# Antibody Fv variants against a DUF3850 domain-containing protein

The target is a DUF3850 domain-containing protein: MSNTVHKKILPEYFDLVKKGIKKFELRKDEDDIQVNDFLVLDEWNGKEYTGRYVAEQVVYVLRNASQYGLMEGYCIIGFY

The starting Fv, with VH and VL each numbered sequentially: VH: QVQLVQSGAEVKKPGSSVKVSCKASGYTFNDYYIHWVRQAPGQGLEWMGWIEFSRGKTQYNEKFKGRVTITADKSTSTAYMELSSLRSEDTAVYYCAREFLREVYWGQGTTVTVSS VL: DIQMTQSPSSLSASVGDRVTITCKASQNIYTLLAWYQQKPGKAPKSLISSANRLQSGVPSRFSGSGSGTDFTLTISSLQPEDFATYFCQQQYTPSWTFGQGTKVEIK

Co-folded model of the target and the binder:
Amino acid sequence: MSNTVHKKILPEYFDLVKKGIKKFELRKDEDDIQVNDFLVLDEWNGKEYTGRYVAEQVVYVLRNASQYGLMEGYCIIGFY
Amino acid sequence: QVQLVQSGAEVKKPGSSVKVSCKASGYTFNDYYIHWVRQAPGQGLEWMGWIEFSRGKTQYNEKFKGRVTITADKSTSTAYMELSSLRSEDTAVYYCAREFLREVYWGQGTTVTVSS
Amino acid sequence: DIQMTQSPSSLSASVGDRVTITCKASQNIYTLLAWYQQKPGKAPKSLISSANRLQSGVPSRFSGSGSGTDFTLTISSLQPEDFATYFCQQQYTPSWTFGQGTKVEIK
Repeated sequence: MSNTVHKKILPEYFDLVKKGIKKFELRKDEDDIQVNDFLVLDEWNGKEYTGRYVAEQVVYVLRNASQYGLMEGYCIIGFY
Repeated sequence: QVQLVQSGAEVKKPGSSVKVSCKASGYTFNDYYIHWVRQAPGQGLEWMGWIEFSRGKTQYNEKFKGRVTITADKSTSTAYMELSSLRSEDTAVYYCAREFLREVYWGQGTTVTVSS
Repeated sequence: DIQMTQSPSSLSASVGDRVTITCKASQNIYTLLAWYQQKPGKAPKSLISSANRLQSGVPSRFSGSGSGTDFTLTISSLQPEDFATYFCQQQYTPSWTFGQGTKVEIK
């Protein structure tokens, strides 16, 4: 189902995503995020939300890839 | 190229049911959603529900809950919308819309007329 | 439900004019808004997704902007084929809601 998932992101990485340089997130797989969902990255400076955000279209999710070094229970979320 | 071809126009009496088909063509590697949206004469667009085509999960607009059923047949690449207990206010053009990765493709629409 | 309110309901403009249509959401939908064009007797056609992402095959004179609750569709130089009704649609929840539409008429 097409859902909107929210995650915090630190300012350094936020800027890279906003510029279109960083096109993925490595996250603990606690939201069952799927291809076709939206990922909203809310900028959080370590103490509070700054009010900036980006919304990204999820196009790929890598799961169950411990043979490639991805820790069990984590996923890599690809977006454009 | 994705194309959605819907079944033909229907004229129905109050209290009956209608089942509209939506056949998708074109290659798809990933699952996708089929939404159903209707438009009464001179009115805007009203979302009725969706189905995740391969997994079969559905969600319905609560306005239609209990009267609408959305199904999919993977072997024919066809989605169906059935609306029961028809009333005159159900007269509308019914559209299917395929959604994947922010792209939405619409079927041509199916006119359903409910009259006594 | 997330209510979508468009403004204006209709407008008349000349070929070559810059046309602006606005859409207001009843809550923050971030940038998750789409725009559609519908000509009489035809199915809607997707123009823009995610507030500002132009769909394939859509002329570059169409653009979208906005975030949060306030969004804008702009036609930079209106063409005769742009006579249509335009709808916004929130993409934030799977239960789609649409604006009431804006009819654009060519003088």

All structures and effects here are computed rather than measured, and real binding may differ.

## 1. VH Y33R and VH L101A

The parent sequence, meaning the best design so far, is initially the starting Fv. Its VH Y33 (CDR-H1) hydrogen-bonds to the backbone of target M1 and rests against M1 and N36. VH L101 (CDR-H3) lies on target Q57 and V59, with its backbone bonded to N36.

With arginine and alanine in their places, the predicted hold on the target is looser. The variant has no reliable pose to inspect, but alanine probably leaves V59 poorly covered, and arginine adds a charge near the target's N-terminus.

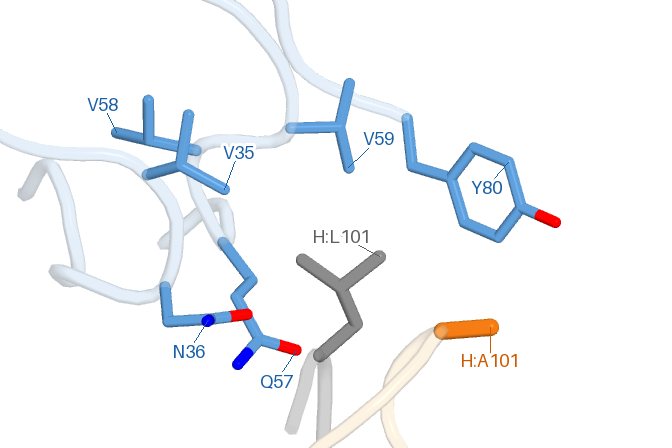
VH L101A near target N36, Q57 and V59, with the old side chain gray, the new one orange and the target's residues blue. Only one of the repeated predictions is pictured each time, with dashes for its possible hydrogen bonds; the description keeps to bonds found in a majority of the models.

## 2. VL Y92E and VL P94S

Both replacements fall in CDR-L3. VL Y92 sits against target T4 and H6, hydrogen-bonding to H6 and, through its backbone, to T4. VL P94 only grazes target S2.

So, this variant versus the parent sequence: it is predicted to bind far more weakly. Its placement is uncertain. Glutamate cannot supply the ring's flat surface, and losing proline may also relax the loop.

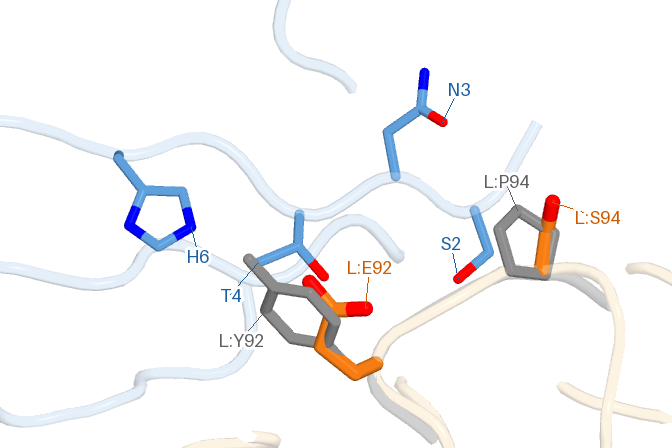
VL Y92E and P94S laid onto the parent's pose, beside target S2, T4 and H6.

## 3. VL Y30D and VL L32D

In CDR-L1, VL Y30 covers target H6, V40 and Y53, while VL L32 leans on target F38 and A55.

Two aspartates here are likely detrimental to binding, by prediction. No dependable pose emerges. Short, charged side chains would be costly to bury on this mostly nonpolar patch, and nearby target D42 could repel them.

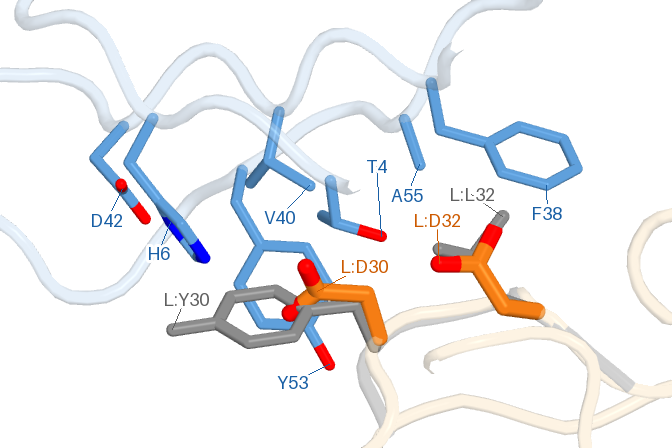
VL Y30D and L32D superposed on the parent's pose, with target H6, F38, V40, D42 and Y53.

## 4. VL N28Q and VL L32K

VL N28, also in CDR-L1, brushes target Y53. VL L32 is the leucine against target F38 and A55.

For this pair, predicted binding worsens sharply. The model cannot place the variant with confidence. Since position 28 contributes little contact, I suspect the lysine, whose charge would suit the existing position beside F38 poorly.

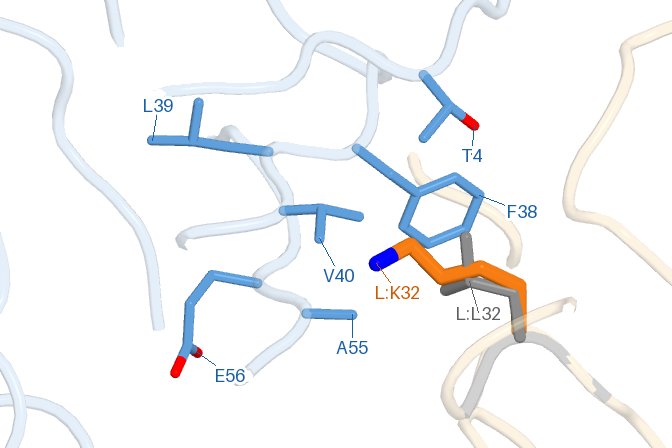
VL L32K overlaid on the parent's pose, near target F38, V40 and A55.

## 5. VH E99S

VH E99, at the start of CDR-H3, makes only glancing contact with target S2 and N36.

The predicted interaction with the target benefits from serine, and this variant becomes the parent sequence. VH S99 merely grazes N36, and VH R102 loses its packing against target F38, so the contacts do not explain the gain. Perhaps it helps to remove an acid that has no positive partner among its target contacts.

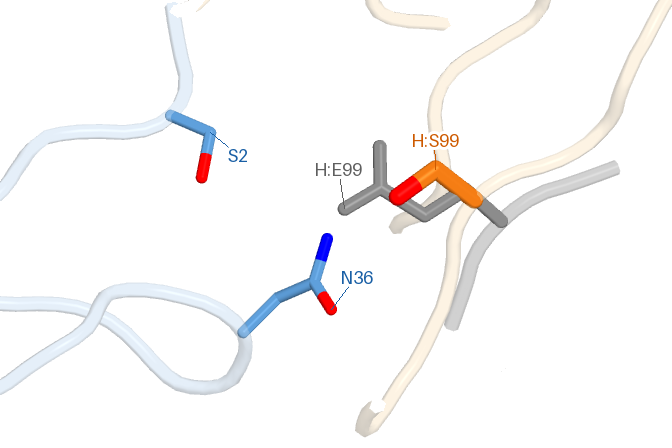
VH E99S beside target S2 and N36.

## 6. VL Y30W and VL Q91Y

VL Y30 lies across target H6, V40 and Y53. VL Q91, in CDR-L3, lightly touches target T4 and F38.

With both enlarged, the modelled grip is looser. Yet VL W30 keeps all three contacts and adds a hydrogen bond to target D42, while VL Y91 settles against F38. These contacts do not account for the loss, although the larger rings might strain the fit.

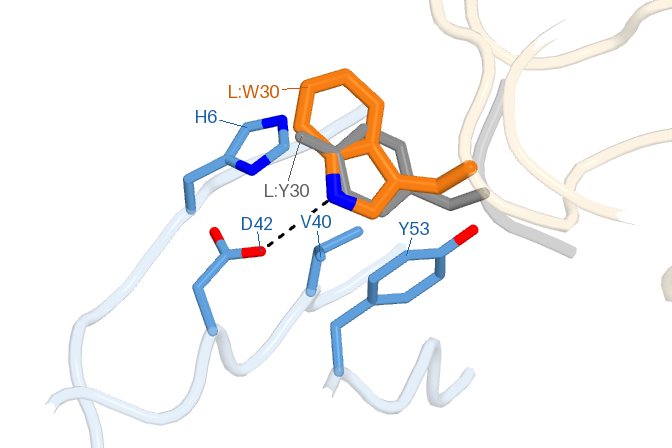
VL Y30W with target H6, V40, D42 and Y53.

## 7. VH K57V and VL Y30H

VH K57, in CDR-H2, just reaches target M1. VL Y30 again starts on target H6, V40 and Y53.

Set against the parent sequence, this variant is predicted to bind about equally, and the parent stays. The Fv docks differently, however: VH V57 now skims target A55, and VL H30 has no lasting contact. The tie therefore does not show that histidine can do the tyrosine's job.

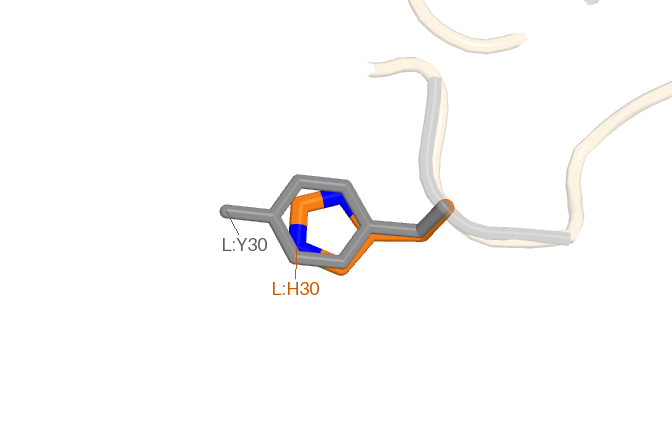
VL Y30H with the parent laid onto the variant's pose, where no target residue is close enough to draw.

## 8. VL Y30L and VL L32R

These replace the CDR-L1 pair that covers target H6, V40 and Y53 (VL Y30) and target F38 and A55 (VL L32).

The combination is expected to be roughly neutral for binding and is not kept. The pose shifts again. VL L30 makes no steady contact, while VL R32 lies against target H6 and forms a salt bridge with D42. A positive charge at 32 thus seems tolerable when a different docking gives it a partner.

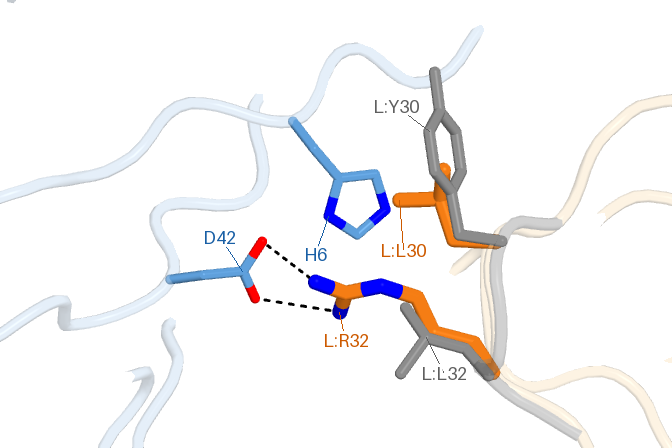
VL L32R and Y30L near target H6 and D42, with the parent laid onto the variant's pose.

## 9. VH R102T with VL Y30Q, T31I and Y92T

VH R102, in CDR-H3, contacts target Q57, bonds to it through its own backbone, and hydrogen-bonds to the backbone of target Y80. VL T31 grazes target Y53 and A55. VL Y30 and Y92 flank target H6, reaching V40 and Y53 on one side and T4 on the other.

After these four replacements, computed binding worsens greatly, with no trustworthy pose. Removing both tyrosines and the long arginine plausibly strips too much contact, though their shares cannot be separated.

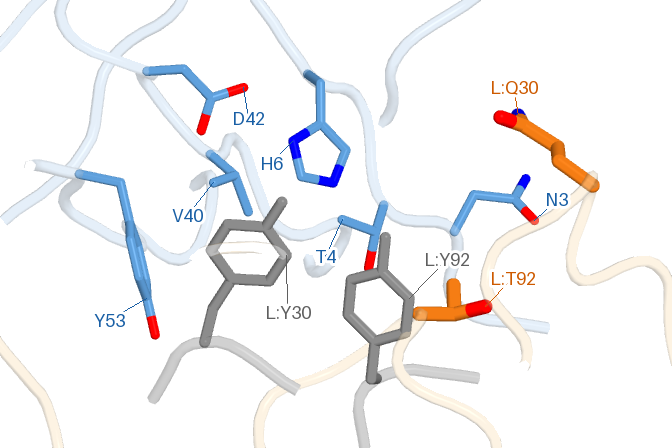
VL Y92T and Y30Q with target T4, H6, V40 and Y53.

## 10. VH L101I and VL Y92E

VH L101 rests on target Q57 and V59 and makes the backbone bond to N36. VL Y92 holds target T4 and H6.

The predicted interaction suffers badly, and the docking is unresolved. Both variants containing VL Y92E lose heavily, which casts suspicion on that replacement. Isoleucine branches closer to the backbone than leucine and could also disturb CDR-H3.

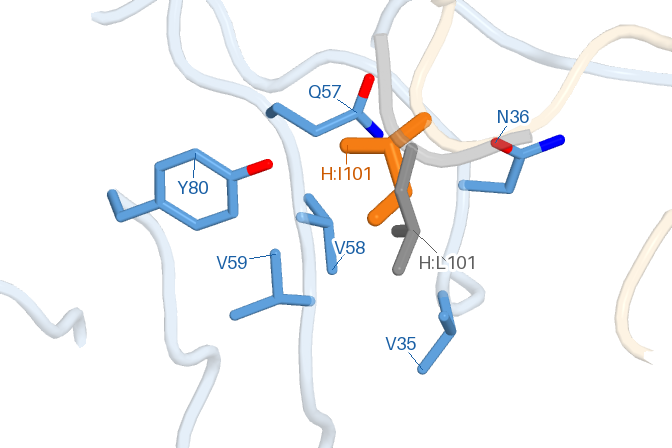
VH L101I placed on the parent's pose, near target N36, Q57 and V59.

## 11. VH F100Y

VH F100, in CDR-H3, makes light contact with target V35 and N36 in the current parent.

Adding a hydroxyl leaves the predicted hold neither clearly tighter nor looser, so phenylalanine stays. VH Y100 packs against N36 but gains no hydrogen bond to the target, suggesting that the hydroxyl has little to do.

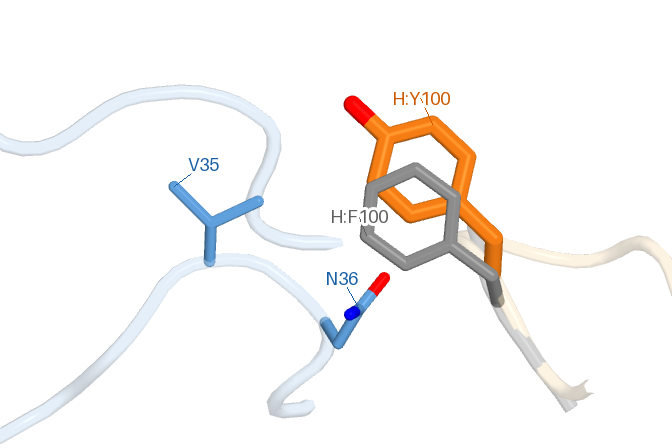
VH F100Y beside target V35 and N36.

## 12. VH D31N and VH S99Q

VH D31, in CDR-H1, skims target V35 and N36. VH S99 is just within reach of N36.

Compared with the parent sequence, this variant is predicted to bind more tightly, and it takes over as parent. VH N31 hydrogen-bonds to the backbone of V35, and VH Q99 to N36. Neutral amides probably suit this uncharged spot because they can both donate and accept hydrogen bonds. Either replacement, or both, could be responsible.

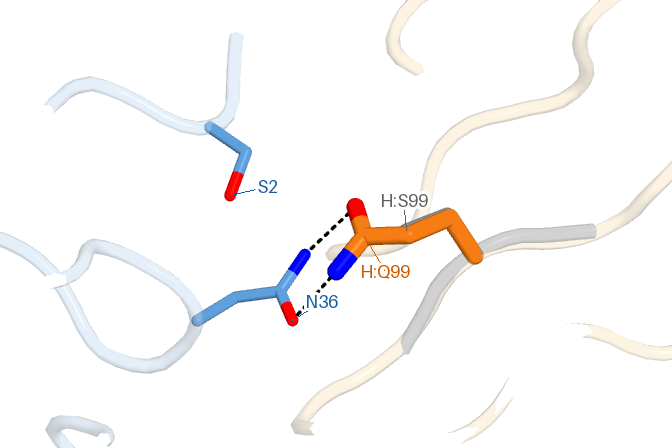
VH S99Q with target S2 and N36.

## 13. VH N31T, Y33L and L101M with VL Y30L

VH N31 and Y33 bond to the backbones of target V35 and M1 respectively, and Y33 also packs against M1. VH L101 engages target N36, Q57 and V59, and VL Y30 covers target H6, V40 and Y53.

This set is predicted to be strongly detrimental to binding. No convincing pose is found. Disturbing contacts in three loops at once may be too much, but no single replacement can be blamed.

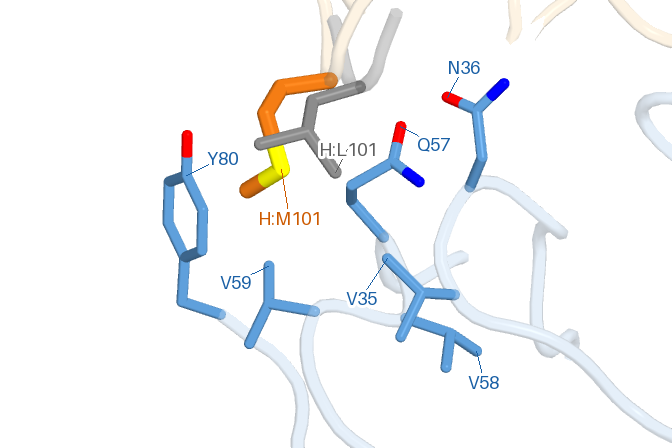
VH L101M superposed on the parent's pose, by target N36, Q57 and V59.

## 14. VH Y33L and VH F100Y

VH Y33 touches target M1 and bonds to its backbone, while VH F100 now sits against target V35 and N36.

Here predicted binding holds about steady, and the parent sequence remains. VH L33 has no persistent contact, and VH Y100 only brushes V35 and N36. Hydrogen bonds from VH Q99 to N36 and from the VL G68 backbone to target Y53 disappear. In apparent compensation, the VH N31 backbone bonds to N36 and VH R55 meets target Q34.

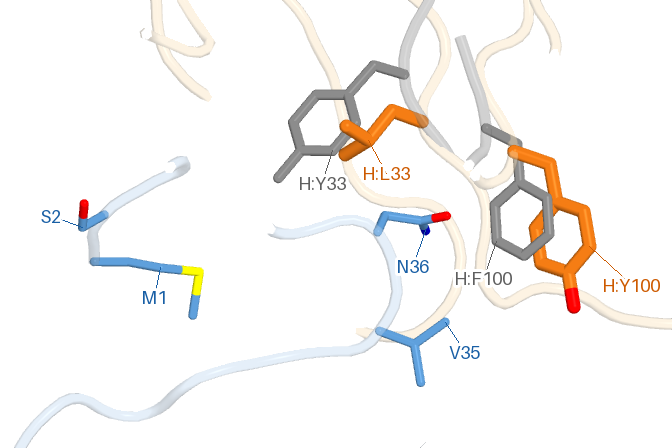
VH Y33L and F100Y with target M1, S2, V35 and N36.

## 15. VH L101Y and VL P94Y

VH L101 occupies its place on target Q57 and V59, its backbone bonded to N36. VL P94 now contacts target M1.

With two tyrosines, the modelled interaction suffers severely, and the pose is uncertain. The rings may crowd the interface. All four replacements of VH L101 appear in variants that fare worse, which hints at a preference for leucine, though none is tested alone.

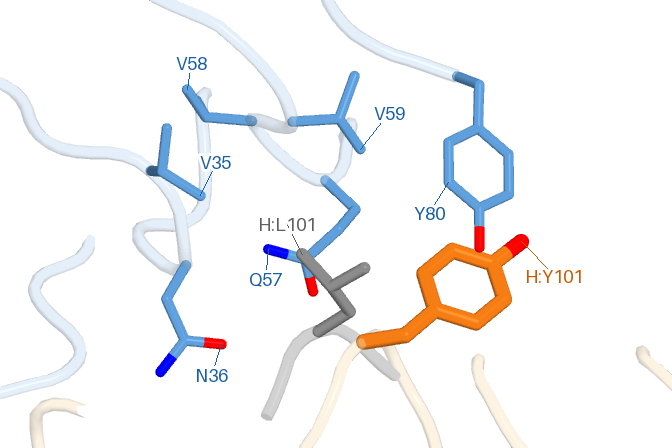
VH L101Y overlaid on the parent's pose, near target N36, Q57 and V59.

## 16. VH Y33L and T58A with VL Q91N and W96Y

VH Y33 packs against target M1 and bonds to its backbone, and VL Q91 grazes target F38. Neither VH T58 (CDR-H2) nor VL W96 (CDR-L3) has a steady target contact.

The predicted hold is tighter, and all four replacements pass into the parent sequence. VL N91, VL Y96 and framework residue VH W47 now surround M1, and VH H35 bonds to its backbone. VH L33 and W50 contact target S2, while VL Y96 bonds to the S2 backbone. VH A58 remains out of contact.

In exchange, VH Q99 loses its bond to target N36, VH F100 its packing on N36, and VH R102 its packing on target Q57. The smaller side chains at VH 33, VL 91 and VL 96 probably let the target's N-terminus settle between the two domains. VH Y33L brings no gain in variants 13 and 14, so the combination seems to matter.

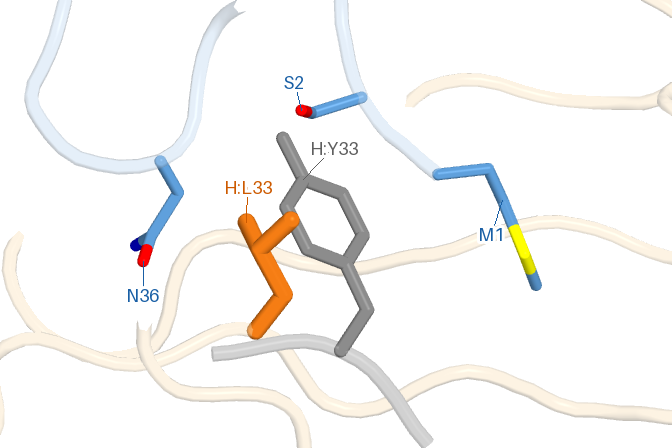
VH Y33L with target M1, S2 and N36.

## 17. VL Y30S and VL S50F

VL Y30 still spans target H6, V40 and Y53. VL S50, in CDR-L2, has slight contact with target F38.

Versus the parent sequence, this variant is predicted to bind much more weakly. It lacks a credible pose. Serine is probably too small to cover the tyrosine's patch, and phenylalanine may crowd F38.

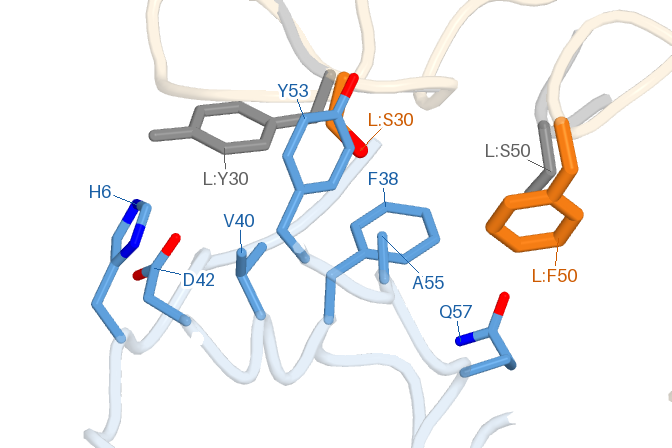
VL Y30S and S50F laid onto the parent's pose, with target H6, F38, V40 and Y53.

## What this target wants from a binder

The best design is variant 16, which differs from the start by VH D31N, Y33L, T58A and E99Q and VL Q91N and W96Y. It is predicted to bind far better than the starting Fv, with moderate confidence in the modelled interface.

Its sequence: VH: QVQLVQSGAEVKKPGSSVKVSCKASGYTFNNYLIHWVRQAPGQGLEWMGWIEFSRGKAQYNEKFKGRVTITADKSTSTAYMELSSLRSEDTAVYYCARQFLREVYWGQGTTVTVSS VL: DIQMTQSPSSLSASVGDRVTITCKASQNIYTLLAWYQQKPGKAPKSLISSANRLQSGVPSRFSGSGSGTDFTLTISSLQPEDFATYFCQQNYTPSYTFGQGTKVEIK

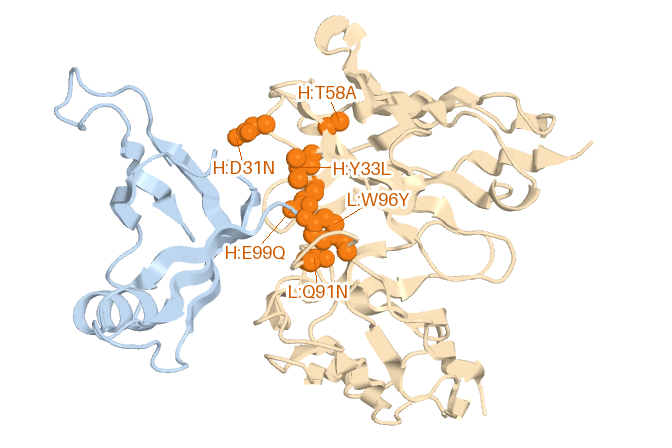
The whole final complex, with the target pale blue, the binder pale orange and side chains that differ from the start as orange spheres.

The predictions favor a pocket between the domains for target M1 and S2. Aromatic walls come from VH W47, VH W50 and VL Y96, alongside VH L33, VL Q89 and VL N91. VH H35, VH Q99 and VL Y96 hydrogen-bond to the target's backbone there. Nearby in the final model, VH R55 and K57 form salt bridges with target D32, although neither is tested in that role.

On the target's strands, the predictions favor keeping the original side chains: VL Y92 on T4 and H6, VL Y30 on H6, V40 and Y53, VL L32 on F38, and VH L101 on Q57 and V59. The evidence comes from combined replacements, and VL 30 and 32 can change without predicted loss when the Fv docks differently.

Neutral polar residues look preferable to acids at VH 99 and perhaps VH 31, while VH 100 accepts phenylalanine or tyrosine. The predictions argue against acids at VL 30, 32 and 92, against reshaping VH 101, and against adding bulk merely to collect contacts.